Q: What is the target?

A: A pyocin immunity protein from Photorhabdus, possibly just one domain of it. Every structure and binding effect here is computed, with nothing measured.

Q: The target sequence is MMTDIVAIINSLGQTADILVENQLISAGKFEHIFNSDEEFHCQPELGLMLVFDEFTKKLISVCITLTSYLPEIEVYKGNMPSPFQPVMDKAAVRAILGQPSEVNEATEVPVIGMVGGWDVYIDCLKDLYPAINIVFGYTIHQRVSDLTFTKSG

The starting design, a 66-residue minibinder, is SETGERYLRRELKRFLKGIYKEIGFSDEARQELRDYIRENKDSSNEPIKVIIEALEDILDEIEEEQ

A model of the two together, with the target as the first chain:
């Protein structure tokens, strides 16, 4: 089944049942990262994770993985949501979208290594993704490692 | 921001769970993480607060499995 990534992104705020009814995802296995989480998720294909609120059942985030940093984490190979490309760096993102709403630098944590940086863009593509925020995670070499679409408010 | 905080919390949990599943955390690694948590528990830096929360969560889950 070919994933319609833009349709999924524009379904933020709709319930998991509606996404299945509209054939955007298959009825499948939903999981939690930690047992006590207030979110659950599914992975309709490699590198794509849809995150739902446990209580409302609404889609709250669409997470795309572009860099493999662990064997368990697969890279997304599907169509990229416009205007983004699978290989981008921080400079390319800022050229497309301008100054981020929030800039977060990398910090080192013992044992696990560098965490971040990441840029937050608030409601930055009103025509394509109305009321949707986008977060870009970066590697230490400033390549985009992941891309998250989340509902604004 | 709330958007950034939620992003960081989720990505850290995925990453930490992945590391633990692949290689685990030695006693020394867990102690280093506990020390980091203790040294930073009063931080006013929002990303740091999210980081130590995620570290506490994975360490607590490991202890519950034992």
């Amino acid at each position: 089944m070919m994933t319609d990534i833009v349709a999924i992104i524009n379904s933020l705020g709709q319930t998991a049942d509606i996404l299945v009814e509209n054939q955007l995802i298959s009825a499948g296995k939903f999981e939690h990262i930690f047992n006590s989480d207030e979110e659950f998720h599914c992975q309709p294909e490699l590198g794509l994770m849809l995150v739902f609120d446990e209580f409302t059942k609404k889609l709250i985030s669409v997470c795309i993985t572009l860099t493999s940093y662990l064997p368990e984490i697969e890279v997304y190979k599907g169509n990229m949501p416009s205007p983004f490309q699978p290989v981008m760096d921080k400079a390319a993102v800022r050229a497309i979208l301008g100054q981020p709403s929030e800039v977060n630098e990398a910090t080192e944590v013992p044992v696990i290594g560098m965490v971040g940086g990441w840029d937050v863009y608030i409601d930055c593509l009103k025509d394509l993704y109305p009321a949707i925020n986008i977060v870009f995670g970066y590697t230490i070499h400033q390549r985009v490692s992941d891309l998250t679409f989340t509902k604004s408010g | 921001s709330e958007t950034g905080e939620r992003y960081l919390r989720r990505e850290l949990k995925r990453f930490l769970k992945g590391i633990y599943k692949e290689i685990g955390f030695s006693d020394e690694a867990r102690q280093e993480l506990r020390d980091y948590i203790r040294e930073n528990k009063d931080s006013s830096n929002e990303p740091i607060k999210v980081i130590i929360e995620a570290l506490e969560d994975i360490l607590d889950e490991i202890e519950e499995e034992q």

Where does it sit?

A: On a surface of strands and loops. The binder's first helix crosses the strands, while its other helices reach the target loops around F34 and V111.

Q: Does K21→R/E32→D give better affinity than the starting design?

A: No, predicted affinity is about equal, so the start remains the incumbent. Binder position 21 goes from no lasting contact to grazing target E72, and the shorter D32 only brushes the target's V111, where E32 rested. These contacts seem peripheral.

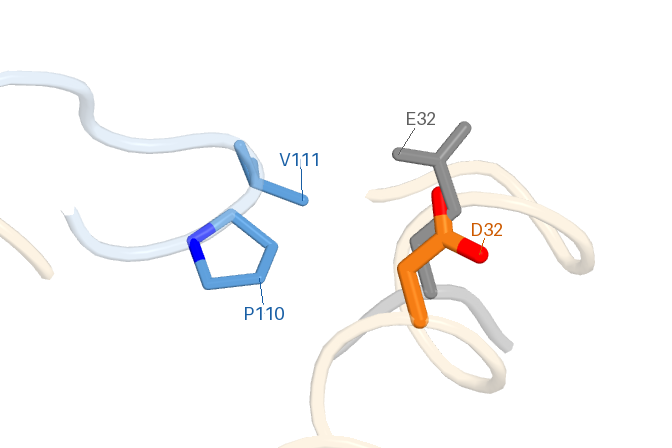
E32→D near target P110 and V111, with the old side chain gray, the new one orange and target residues blue. Each close-up shows one of several predicted models, with close polar atoms joined by dashes; only those that persist from model to model count as bonds in the text.

Q: Is the F15→S/Y36→L/D57→L variant predicted to be the better binder?

A: No, far worse. Serine trades the F15 ring's contacts with target Y69 and L70 for I112. Leucine loses Y36's hold on target V109 and P110, while position 57 stays against target F34. Shrinking the aromatic side chains probably leaves hydrophobic surface uncovered.

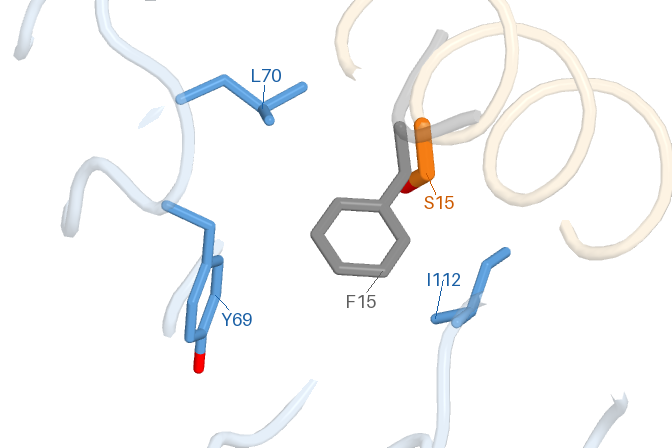
F15→S with target Y69, L70 and I112.

Q: What does Y7→F/R10→N/R14→Y do to binding?

A: It severely impairs predicted binding. F7 keeps the tyrosine's packing but lacks the hydroxyl that bonded to target D146. N10 gives up the arginine's salt bridge to target E39 and hydrogen bond to S61. Y14 still meets target I33 and M49, so the missing polar contacts are the likelier cause.

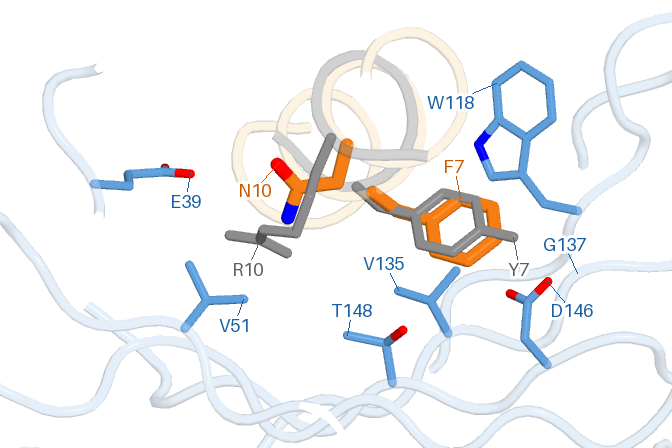
Y7→F and R10→N with target residues including E39, V51, W118 and D146.

Q: Does R14→K/I51→E/E61→G improve affinity?

A: No, predicted affinity is far poorer. K14 retains target I33 and M49, and G61 loses only a glancing contact. E51 puts a charge against target V109 where isoleucine lay, plausibly a costly swap, though it is not tested alone.

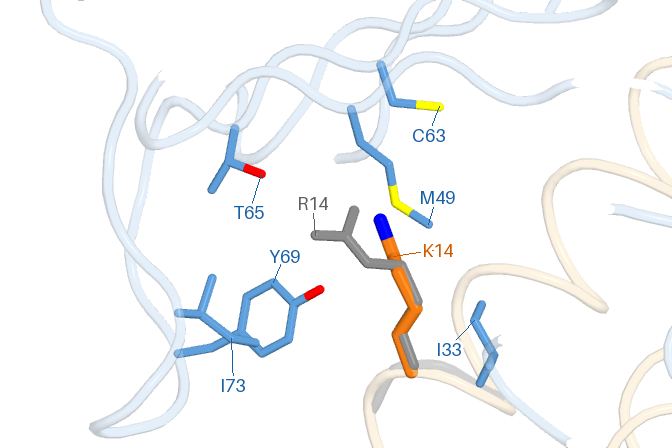
R14→K with target residues including I33 and M49.

Q: Is K13→Y/E32→L predicted to bind better?

A: No, far worse. L32 keeps target V111. Y13 still lies against target F34 but cannot replace the lysine's salt bridge to D37, and binder K17 loses its hydrogen bond to the target's I33 backbone. This loop may need those polar partners.

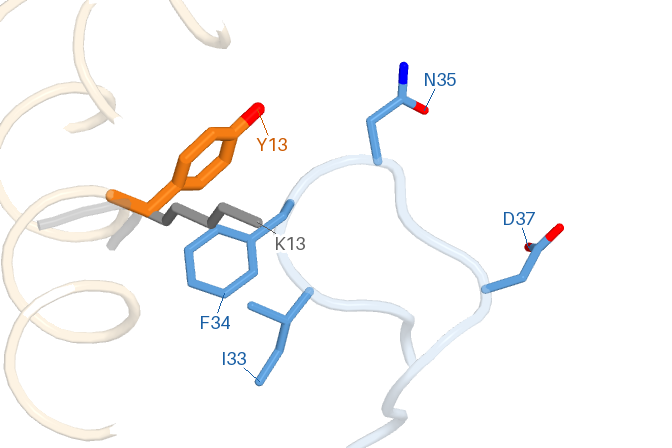
K13→Y with target I33, F34, N35 and D37.

Q: How does R10→Y/L33→I/E61→P affect binding?

A: It greatly weakens predicted binding. Y10 contacts target F34, V51 and C63 but forfeits the salt bridge to E39. I33 keeps target V111. P61 loses little contact, yet proline could also disturb the binder's third helix.

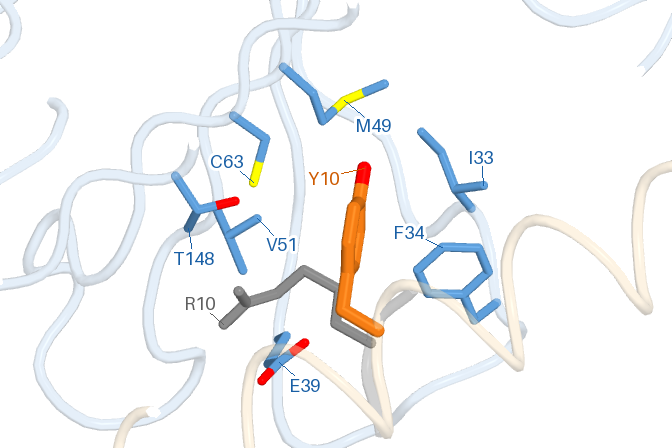
R10→Y with target residues including F34, E39, V51 and C63.

Q: Does E11→D/F25→V raise affinity?

A: No, predicted affinity falls sharply, and the binder shifts. The shorter D11 loses the hydrogen bond to target Y69, while V25 no longer reaches target V111. With the whole pose moving, the cause is hard to assign.

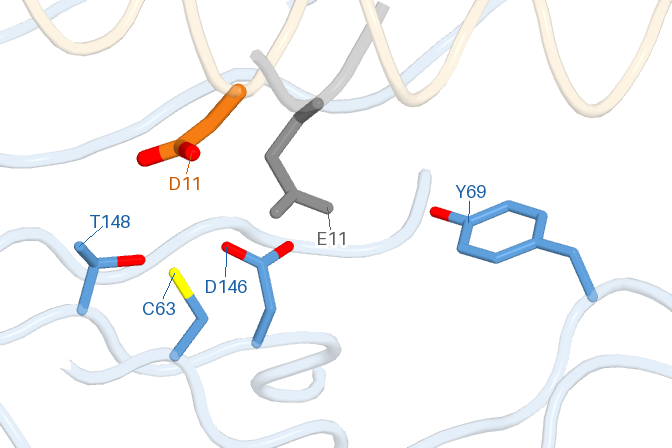
E11→D with target C63, Y69, D146 and T148.

Q: Is S1→A/R10→K/K21→R predicted to be the better binder?

A: No, far worse, again in a shifted pose. A1 loses the serine's hydrogen bonds to target E102, and R21 now meets target I33 and F34. K10 keeps its charge but has no lasting contact, suggesting that arginine's reach and hydrogen bonding matter there.

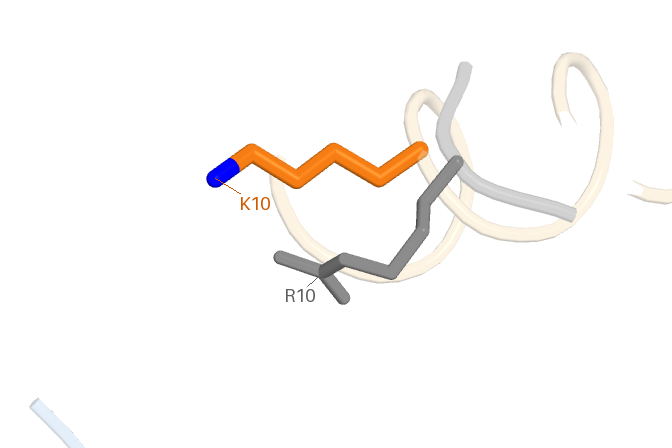
R10→K, with the old binder overlaid on the new pose and no target residue near enough to draw.

Q: What does R14→I/F15→I do to binding?

A: It leaves predicted binding about unchanged, and the incumbent stays. I14 keeps target I33 but loses M49. I15 keeps target Y69 and exchanges L70 for I112. Apparently neither the charge at 14 nor the ring at 15 is essential.

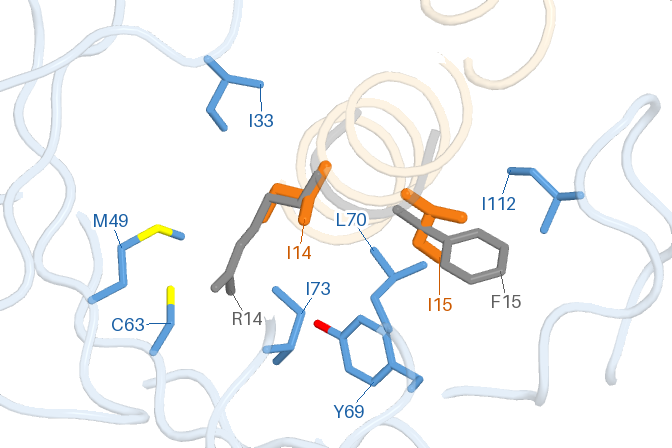
R14→I and F15→I with target residues including I33, M49, Y69, L70 and I112.

Q: Does Y7→R/F15→I/G18→V give better affinity than the incumbent?

A: Yes, predicted affinity is better, and this becomes the incumbent. R7 gives up much of the tyrosine's packing but forms a salt bridge with target D146. I15 lies against target L70 and I112, and V18 settles on target L70 and E72, which glycine scarcely reached. Charge pairing and a filled gap could both contribute.

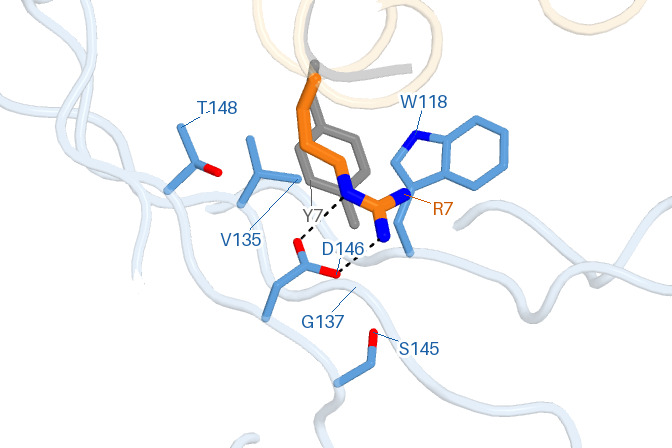
Y7→R with target residues including W118, V135 and D146.

Q: Is L8→N/L16→I predicted to bind better?

A: No, far worse. Position 8 still meets target W118 and position 16 still meets I112, so those contacts explain little. A polar asparagine may suit the tryptophan's ring less well than leucine does.

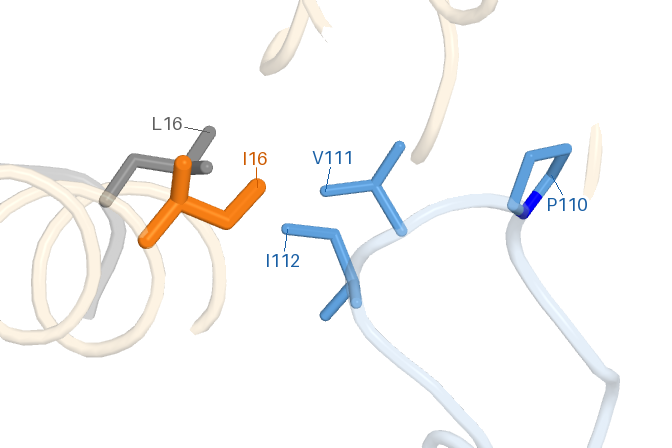
L16→I with target P110, V111 and I112.

Q: What is the effect of L12→D/R14→H/D57→F?

A: It badly impairs predicted binding, leaving no reliable pose from which to read contacts. In the incumbent, L12 touches target V109, R14 touches I33 and M49, and D57 touches F34. An acid in place of the hydrophobic L12 is a plausible culprit, but only a guess.

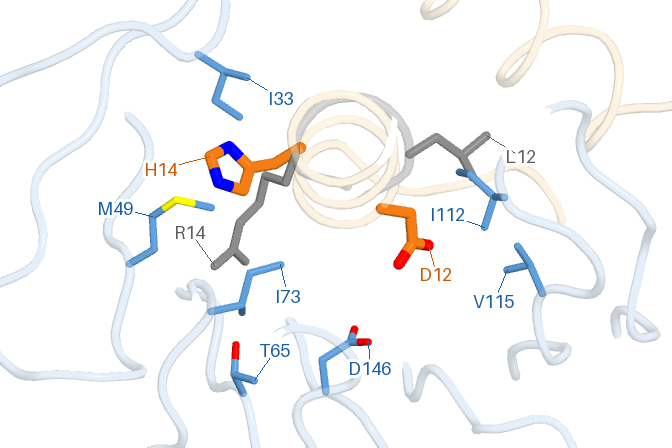
R14→H and L12→D, with the variant overlaid on the earlier pose near target residues including I33, M49, I112 and V115.

Q: Does R7→N/D57→E/E61→R improve affinity?

A: No, predicted affinity is far poorer. N7 hydrogen-bonds to target T148 but gives up the salt bridge to D146. Positions 57 and 61 both loosen from target F34, and binder K13 loses its pairing with D37. The loss is probably shared between these regions.

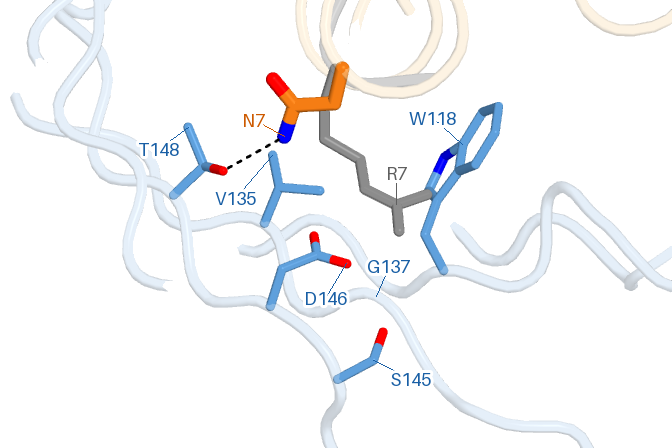
R7→N with target residues including V135, D146 and T148.

Q: Is L8→F/E11→K predicted to be the better binder?

A: Yes, and it becomes the incumbent. The larger F8 keeps target W118 and adds T107. E11 sat near the like charge of target D146, whereas K11 forms a salt bridge with it and rests against Y69 and V115. Turning repulsion into attraction probably helps, though the mutations are not separated.

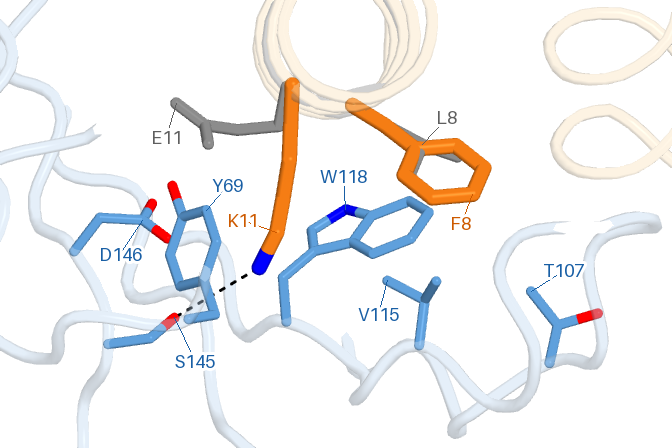
E11→K and L8→F with target residues including Y69, T107, V115, W118 and D146.

Q: What does F8→G/F25→R do to binding?

A: It strongly impairs predicted binding. G8 abandons target T107 and W118, and R25 loses target V111. Glycine removes the hydrophobic cover and may also loosen the helix.

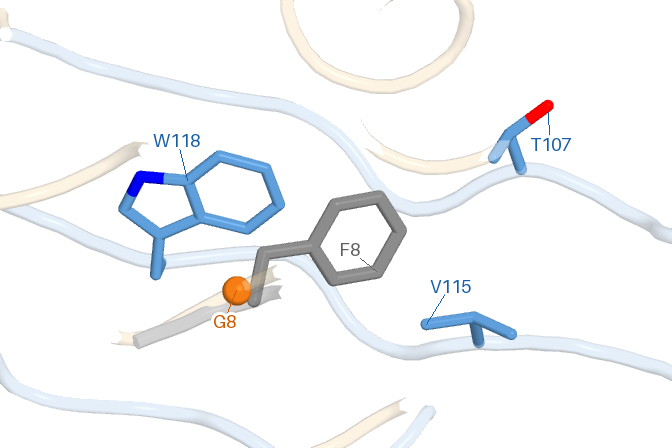
F8→G with target T107, V115 and W118.

Q: Does K13→R/A29→P give better affinity?

A: No, predicted affinity is poorer, though the drop is less severe. R13 preserves the contact with target F34 and the salt bridge to D37, and P29 grazes target V111 as alanine did. These contacts don't explain the loss; proline may strain the binder's second helix.

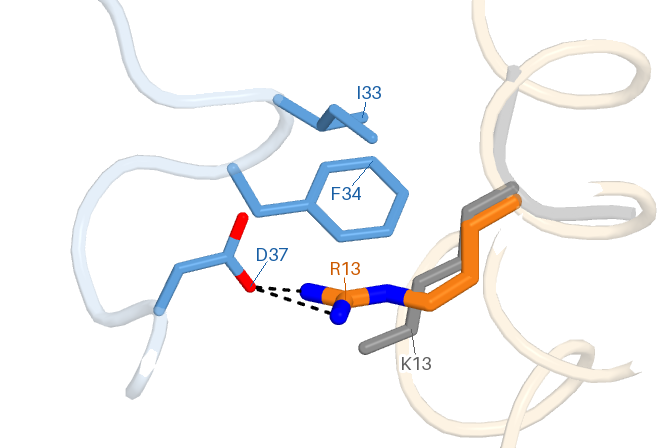
K13→R with target I33, F34 and D37.

Q: Is T3→I/F25→I/E61→Q predicted to bind better?

A: No, comparably, so the incumbent stays. Position 3 moves from target T150 to N133, and Q61 keeps target F34. I25 loses target V111, but binder L16 and I19 pick it up, perhaps compensating.

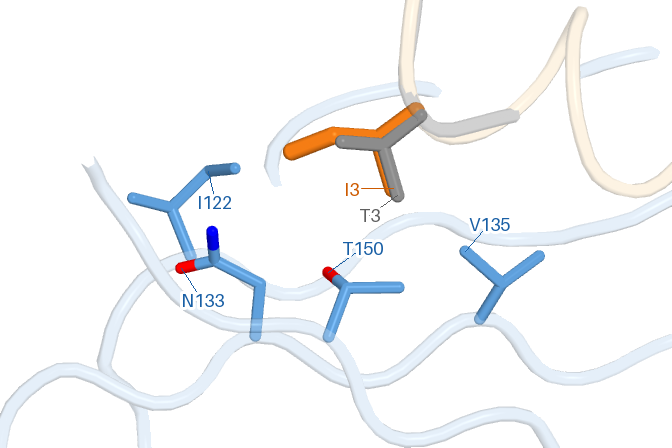
T3→I with target I122, N133, V135 and T150.

Q: Which design comes out best overall?

A: The one carrying Y7→R/L8→F/E11→K/F15→I/G18→V. It is predicted to bind better than the start, with a confidently modelled interface. Its sequence is SETGERRFRRKLKRILKVIYKEIGFSDEARQELRDYIRENKDSSNEPIKVIIEALEDILDEIEEEQ

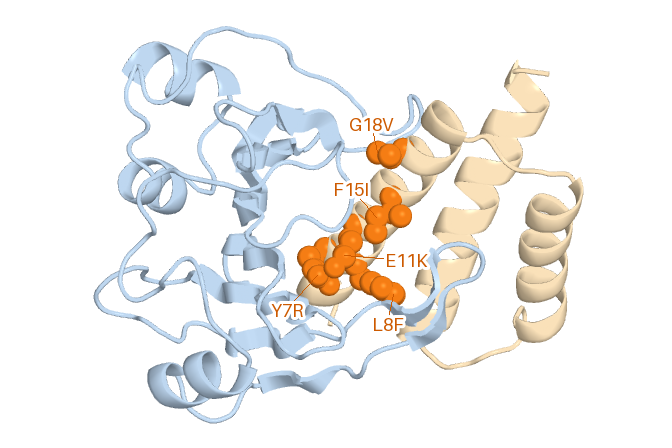
The final complex, with the target pale blue, the binder pale orange and side chains that differ from the start as orange spheres.

Q: What does this target want from a binder?

A: The predictions favor a first helix that offers positive charges to the target's acids: R7 and K11 to D146, R10 to E39, and K13 to D37. Between them, they favor hydrophobic side chains: a large one at binder position 8 against target W118, leucines at 12 and 16 against V109 and I112, and isoleucine at 15 and valine at 18 against L70. Binder Y36 and I51 cover the target's V109 and P110, while positions 3, 14, 21, 25 and 32 can tolerate some substitutions.

The predictions disfavor replacing R10, even with lysine, putting small or polar residues at the hydrophobic positions, placing an acid near target D146, and introducing proline into the helices. Every variant combines mutations, so each single-position preference remains an inference.